Q: The target is a glutaredoxin from Pseudomonadota: MPNVVIYATSSCPYCMMAKRLFDGKGVAYQIIDVGNDSQKWADMEAKSGRNTVPQVYIGDQHIGGFDDLSAADKRGEIDPLLQA

The starting binder is a nanobody: QVQLQESGGGLVQAGGSLRLSCTTSGFTSSIIFESWFRQAPGEEREFVGAILRSDDSTDYADSVKGRFTISRDNAKNTFYLQMNSLKTEDTAVYYCAAMEYGDDGYGGVLDFDYWGQGTQVTVSS

This is the structural model for those sequences.
């Protein structure tokens, strides 16, 4: 089962919505809090090419932010990735 | 235009309870997320908790979990912060805020579109 990783901050409604999506699927996830650590924020930017939260990974695959996650889920693309 | 107004602030003894209200005037169907923040003198504004409009699920800052509860009354266009077991460190100006649907953000104060004017909560020992 691939690791689900969410780069997030504590005051982030879209981060909360991403967590709720995985909670609804019964899937464990790791939160990387980038809100109080400029190095972790820079690491997220370097890895993802994005400067916004959330940033969601399933294994090595970068899903993107909440809009990307939600769209991929509506297309039925997320569940197969979680089964890989 | 959406406007938010807090009420219910005041002076309360440590260990006591207080309920804040945030009433929304104007109307927008694009609001997805409602939140409480607080700011003590000399500090940055701090997230307290939030409620999703879609399913009323909530989340809270660690410092208030188990003591504070957010709820909504759609019929009154009002959401609440119930504060129990208050401590002197809860003393702050409390603000309500709301966020419209949009692109992903930076997470924090800058992502909220509408803010109330604040209500003072003072917890005495």
């Amino acid at each position: 089962m691939p690791n689900v990783v969410i780069y997030a901050t504590s005051s982030c409604p879209y981060c909360m919505m991403a967590k709720r999506l995985f909670d609804g699927k019964g899937v464990a996830y790791q939160i990387i809090d980038v809100g109080n650590d400029s190095q972790k924020w820079a690491d997220m930017e370097a890895k993802s090419g994005r400067n916004t939260v959330p940033q969601v990974y399933i294994g090595d695959q970068h899903i993107g932010g909440f809009d990307d996650l939600s769209a991929a889920d509506k297309r039925g693309e997320i569940d197969p990735l979680l089964q890989a | 235009q959406v406007q938010l107004q807090e009420s219910g602030g005041g002076l309360v003894q440590a260990g006591g309870s207080l309920r804040l209200s945030c009433t929304t005037s104007g109307f927008t169907s694009s609001i997805i997320f409602e939140s409480w923040f607080r700011q003590a003198p000399g500090e940055e504004r701090e997230f307290v908790g939030a409620i999703l409009r879609s399913d009323d699920s909530t989340d809270y800052a660690d410092s208030v979990k188990g003591r504070f509860t957010i709820s909504r009354d759609n019929a009154k266009n009002t959401f609440y912060l119930q504060m129990n077991s208050l401590k002197t460190e809860d003393t702050a100006v409390y603000y309500c805020a709301a966020m419209e649907y949009g692109d992903d953000g930076y997470g924090g104060v800058l992502d909220f579109d509408y803010w109330g004017q604040g209500t003072q909560v003072t917890v005495s020992s």

Where do they meet?

A: The site spans target helix residues, including P13, Y14, M16, M17, K19, R20 and D67, and loops around S11 and V53. The binder's CDR1 lies against target P13, Y14 and M16, its CDR2 covers the stretch from M16 to R20, and its CDR3 reaches from P13 to V53 and D67. Numbering is sequential along each chain, not by an antibody scheme. However believable, these structures and binding effects are computed, not measured.

Q: What does L52→F do in the binder's CDR2?

A: Predicted affinity decreases, so the start remains the running best. The leucine rests against target M16 and M17. A rigid ring may fit these methionines less well, though the model cannot place this design reliably.

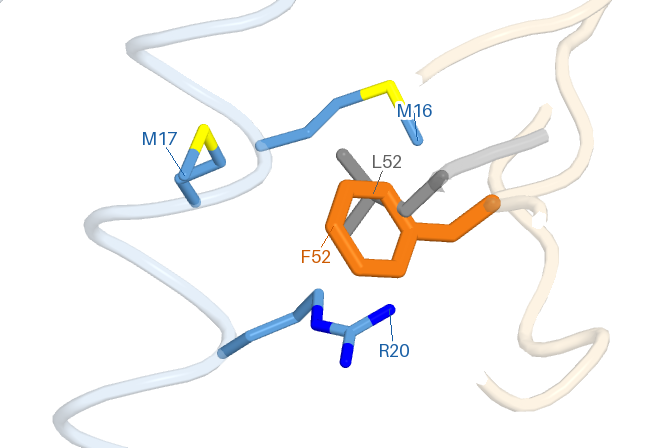
L52→F beside target M16, M17 and R20, with the old side chain gray, the new one orange and target residues blue. Throughout, dashed lines are the polar contacts of just the one model drawn; some don't hold up in repeat predictions, and the text doesn't count them.

Q: And Y101→F, in CDR3?

A: Predicted binding is about the same, and the tyrosine stays. Phenylalanine lacks the hydroxyl that can hydrogen-bond to target D67, which suggests that this bond adds little. The new geometry is uncertain.

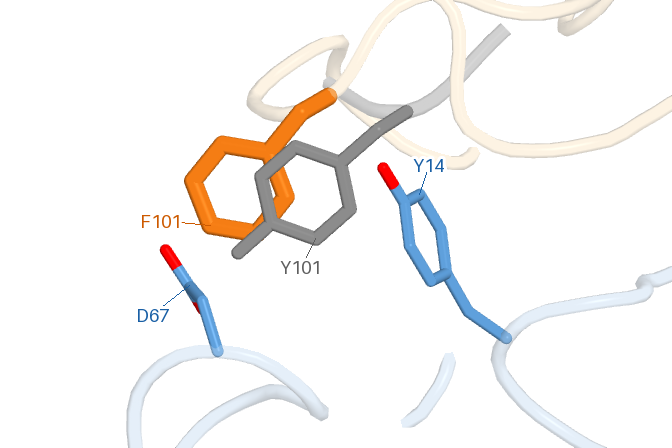
Y101→F with target Y14 and D67.

Q: What about M99→I in the same loop?

A: It is expected neither to help nor to hurt, and is not kept. Methionine packs against target P13. Isoleucine may offer similar nonpolar bulk, but there is no dependable structure to confirm that.

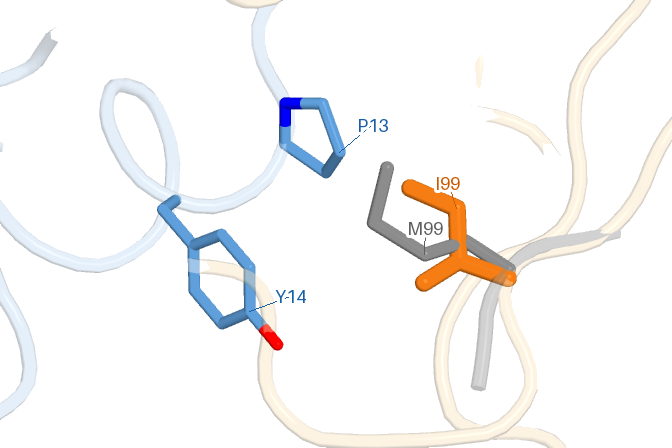
M99→I laid onto the earlier pose, with target P13 and Y14.

Q: How does G107→L fare in CDR3?

A: Predicted affinity holds level, so the running best stands. Glycine grazes target T9, S11 and V53, while leucine only brushes N51 and T52, and binder Y106 leaves target W41. The added hydrophobic group seems to find nowhere to bury itself.

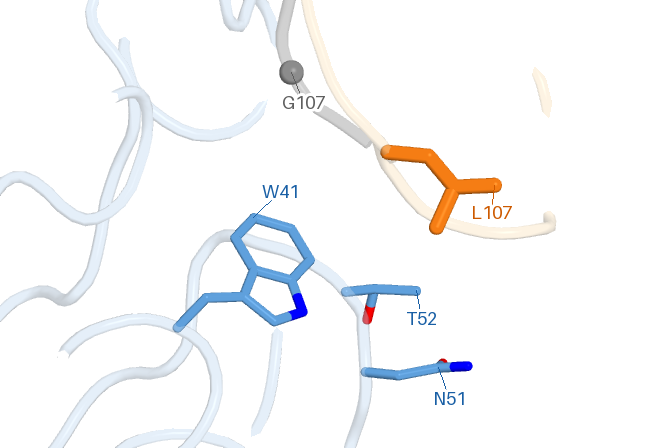
G107→L with target W41, N51 and T52, the old binder laid onto the new pose.

Q: What comes of enlarging a CDR3 ring with F112→W?

A: The design is predicted to bind about as well, and is set aside. Phenylalanine skims target S11, whereas tryptophan settles against P13. Binder F33 trades target M16 for Y14 and M17, and binder Y106 trades target W41 for a hydrogen bond to the S11 backbone. These gains and losses may cancel.

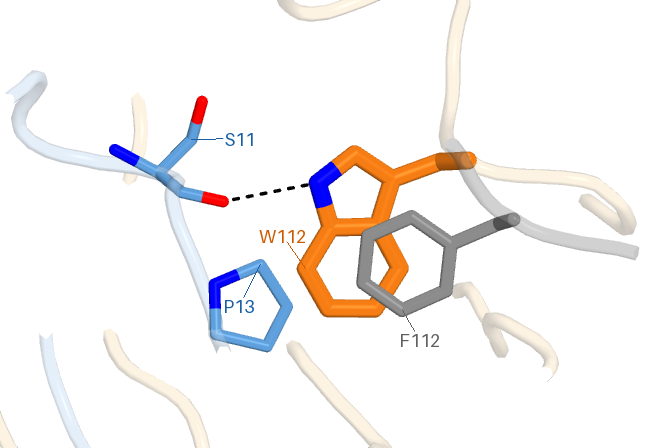
F112→W with target S11 and P13.

Q: And adding a charge to CDR3 with G108→R?

A: No real change is predicted, so glycine remains. It has only a glancing contact with target S11, and the arginine's placement is too uncertain to show whether its charge finds a partner.

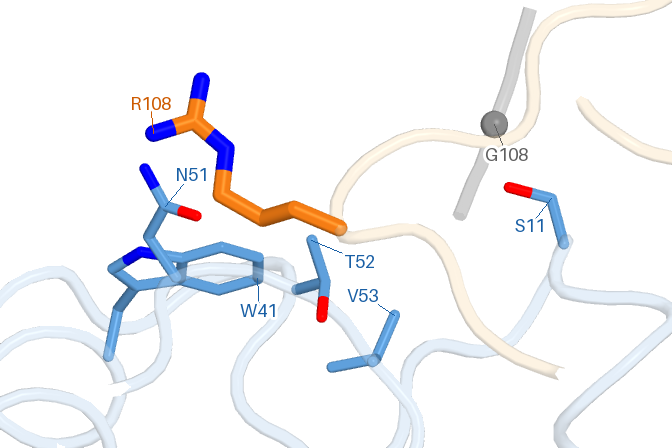
G108→R laid onto the earlier pose, with target S11, W41 and N51 to V53.

Q: What does S57→W do in CDR2?

A: It leaves predicted affinity about where it was, and is not adopted. Serine touches and hydrogen-bonds to target R20. Tryptophan gives up that bond and spreads over target M16, K19 and R20. The binder shifts, bringing its F47 and A50 onto target M16 while its L52 loses that contact, so the large ring appears to rearrange the packing without improving it.

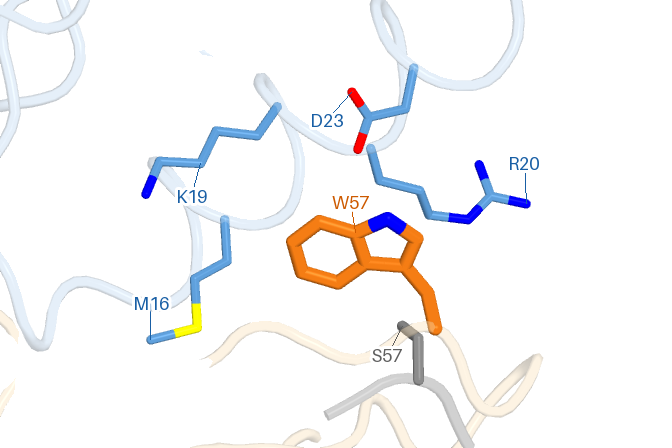
S57→W with target M16, K19, R20 and D23.

Q: What about D104→G in CDR3?

A: Predicted affinity increases, and this design becomes the running best. The aspartate lies against target T52 but brings its negative charge close to target D67. Glycine makes only light contacts and probably relieves that repulsion. Binder Y101 also gains packing against target F66 and D67, while binder Y106 exchanges target W41 for a hydrogen bond to S11.

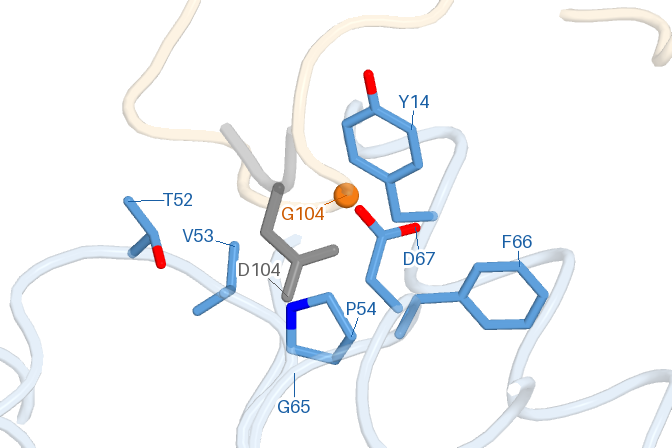
D104→G with target Y14, T52, F66 and D67.

Q: With that carried forward, how does G107→S fare?

A: It is predicted to boost binding and joins the running best. Glycine here just reaches target W41, and serine lightly touches W41, N51 and T52. Such faint contacts do not explain the gain, though serine might restrain a glycine-rich loop.

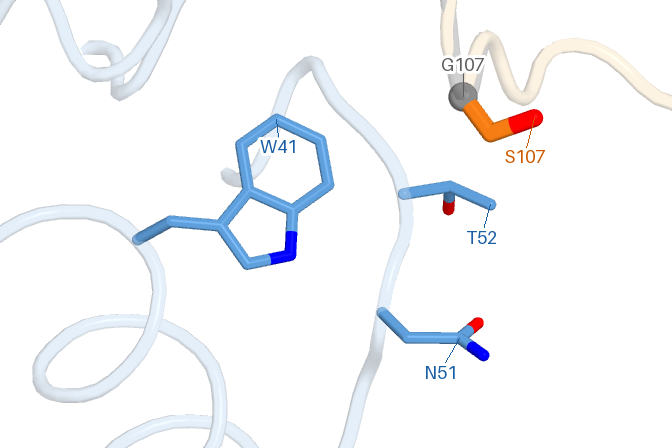
G107→S with target W41, N51 and T52.

Q: And F33→A, in CDR1?

A: This design is predicted to bind better and takes over as the running best. Phenylalanine covers target C12, P13 and M16, and alanine keeps only P13. However, binder A50 now meets target M16, binder F112 meets target P13, and the backbone of binder G104 hydrogen-bonds to target Y14, although binder Y106 loses its contact with that tyrosine. Removing the ring plausibly lets the surrounding residues seat more closely.

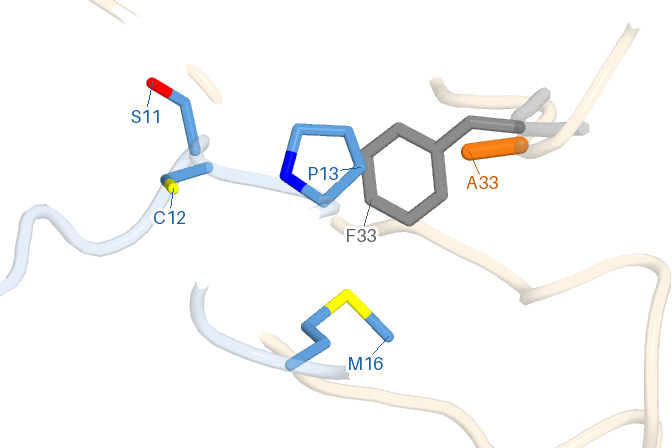
F33→A with target S11, C12, P13 and M16.

Q: On that background, what does Y101→E do?

A: Predicted binding is essentially unchanged, and the mutation is not kept. Tyrosine now lies against target Y14, F66 and D67 and hydrogen-bonds to D67, while glutamate merely grazes Y14. Either those contacts are worth little, or a new one between binder I32 and target M17 compensates.

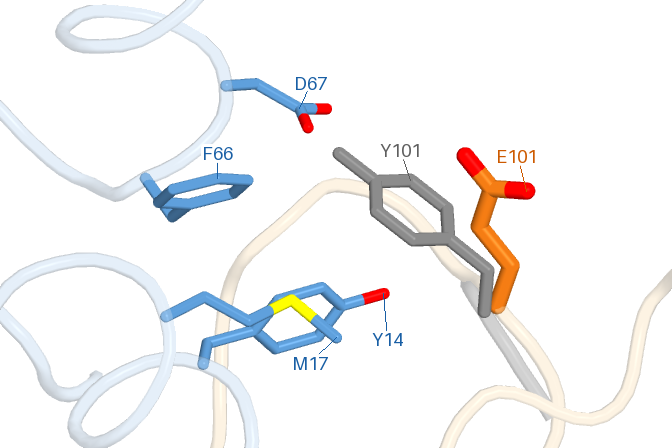
Y101→E with target Y14, M17, F66 and D67.

Q: How about G105→E in CDR3?

A: By the model, it is about as likely to bind, so glycine stays. Light contacts with target Y14, T52 and V53 give way to packing against T52. The new carboxylate forms no salt bridge, which may be why it adds nothing.

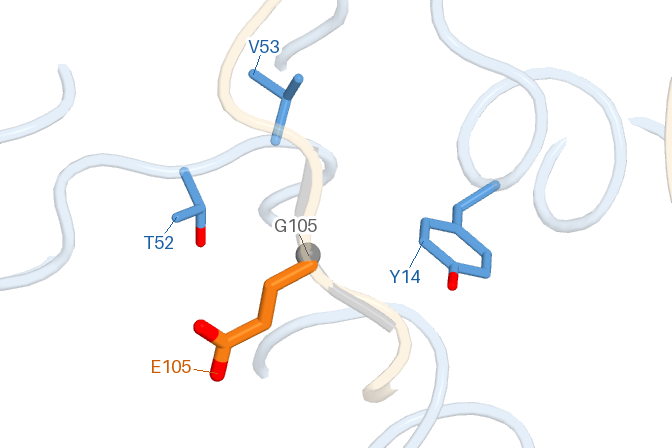
G105→E with target Y14, T52 and V53.

Q: Back in CDR2, what happens with L52→S?

A: The mutation is expected to hurt, and leucine is retained. Serine scarcely reaches target M16 and loses M17, and a new contact between binder I32 and target P13 does not make up for it. Since phenylalanine also fares worse, the methionines seem to prefer a medium-sized aliphatic partner.

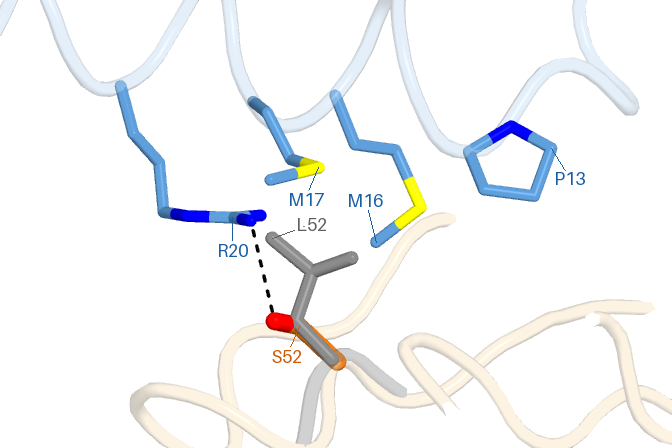
L52→S with target P13, M16, M17 and R20.

Q: And Y106→H in CDR3?

A: Predicted affinity decreases sharply, leaving the running best in place. Tyrosine lies across target S11, C12, P13 and V53 and hydrogen-bonds to S11. Histidine keeps a backbone-to-backbone bond with V53, but loses the S11 bond and the packing against P13 and V53. Binder A50 and Y101 also lose packing, though binder V109 gains contacts with target T9 and S11. The smaller, more polar ring probably cannot fill the same space.

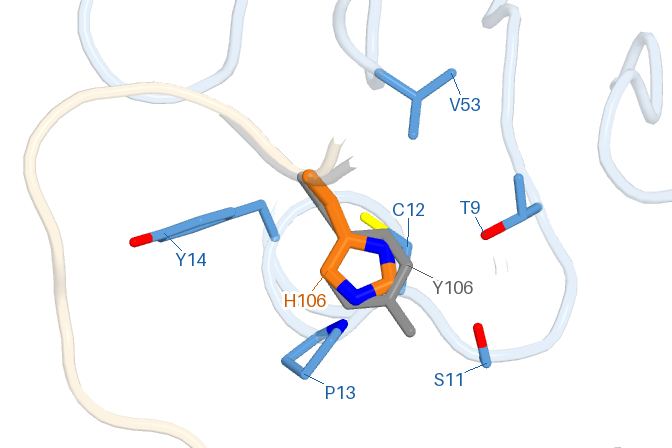
Y106→H with target S11, C12, P13 and V53.

Q: What does Y101→N do?

A: It is predicted to be neutral and is not carried forward. Asparagine replaces the tyrosine's contacts with a hydrogen bond to target Y14. The backbone of binder G104 switches from target Y14 to D67, so both keep a polar partner, which may even things out.

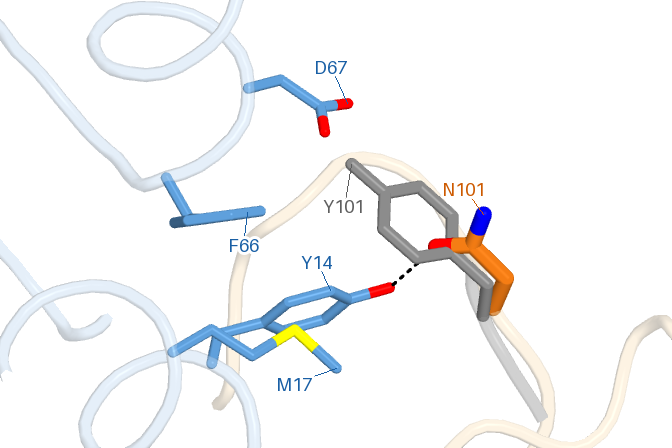
Y101→N with target Y14, M17, F66 and D67.

Q: And a positive charge there, Y101→R?

A: Predicted affinity again holds steady, and tyrosine stays. Arginine forms a salt bridge with target D67 but gives up the ring's packing. With glutamate and arginine faring alike, charge at this position appears to matter little.

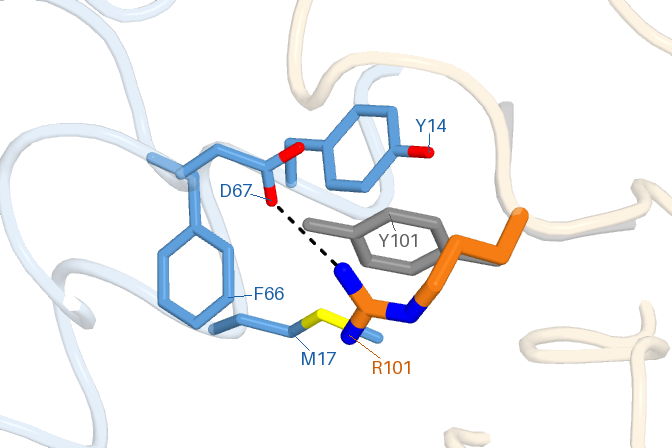
Y101→R with target Y14, M17, F66 and D67.

Q: How does G104→H fare?

A: It is predicted to diminish binding greatly, so glycine is kept. The backbone hydrogen bond to target Y14 disappears, and histidine offers only a faint touch on target T52. The loop may need a close approach or a backbone shape that a side chain hinders.

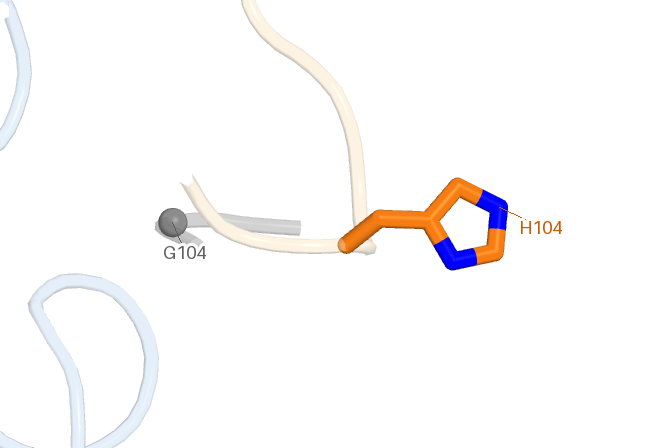
G104→H, the old binder laid onto the new pose, with no target residue near enough to draw.

Q: What about M99→V?

A: The model makes this design much less likely to bind, and it is dropped. Methionine spans target P13 and Y14, while valine reaches only P13. The backbone of binder G104 also moves its bonding from target Y14 to F66 and D67. Isoleucine is tolerated, albeit in the starting design, so lost reach or bulk is a likelier cause than branching.

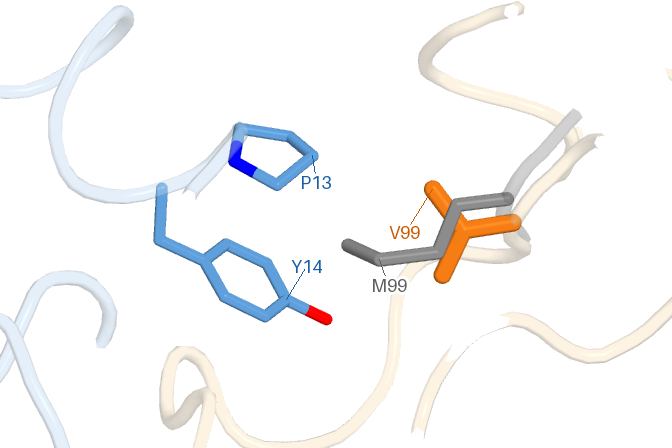
M99→V with target P13 and Y14.

Q: And G104→Y?

A: It is predicted to bind far worse, and the running best stands. The new ring packs against target Y14, F66 and D67, but the backbone bond to Y14 is lost, and binder Y101 loses its hold on target F66 and D67. As with aspartate and histidine, a side chain here seems to cost more than it brings.

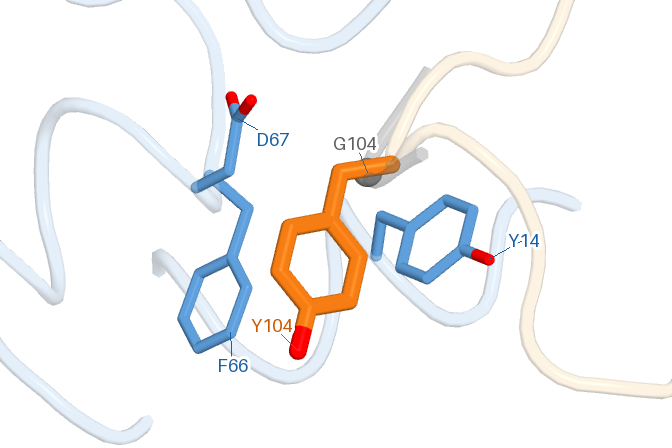
G104→Y with target Y14, F66 and D67.

Q: Which design is best overall?

A: It is F33→A + D104→G + G107→S, which has a confidently modelled interface and is predicted to bind far better than the start: QVQLQESGGGLVQAGGSLRLSCTTSGFTSSIIAESWFRQAPGEEREFVGAILRSDDSTDYADSVKGRFTISRDNAKNTFYLQMNSLKTEDTAVYYCAAMEYGDGGYSGVLDFDYWGQGTQVTVSS

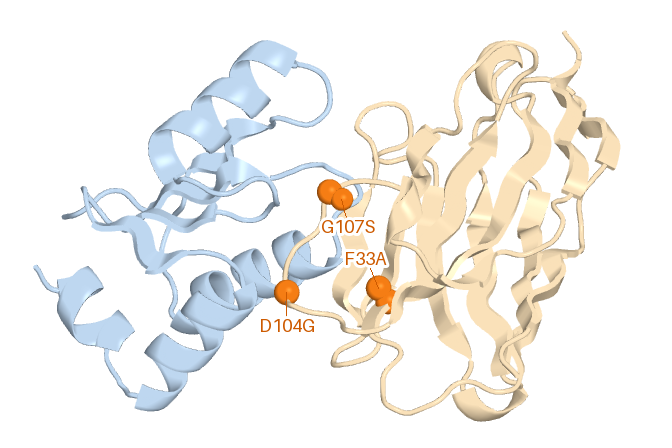
The whole final complex, target pale blue and binder pale orange, with F33→A + D104→G + G107→S as orange spheres.

Q: What does this target want from a binder?

A: The predictions favor a close fit around target S11 to M17. On the binder, that means tyrosine at 106 to pack and hydrogen-bond, a nonpolar side chain larger than valine at 99 for target P13 and Y14, and leucine at 52 for the target's methionines. Binder D55 and D59 pair with target R20 and K19 respectively, though no mutation tests them. Small residues are favored elsewhere on the binder: alanine at 33, glycine at 104 and serine at 107. Position 101 accepts aromatic, polar and charged residues despite its many contacts.

The predictions argue against acidic or bulky side chains at binder 104, histidine at 106, valine at 99, and phenylalanine or serine at 52. Extra bulk at 57, 105, 108 or 112 brings no expected gain.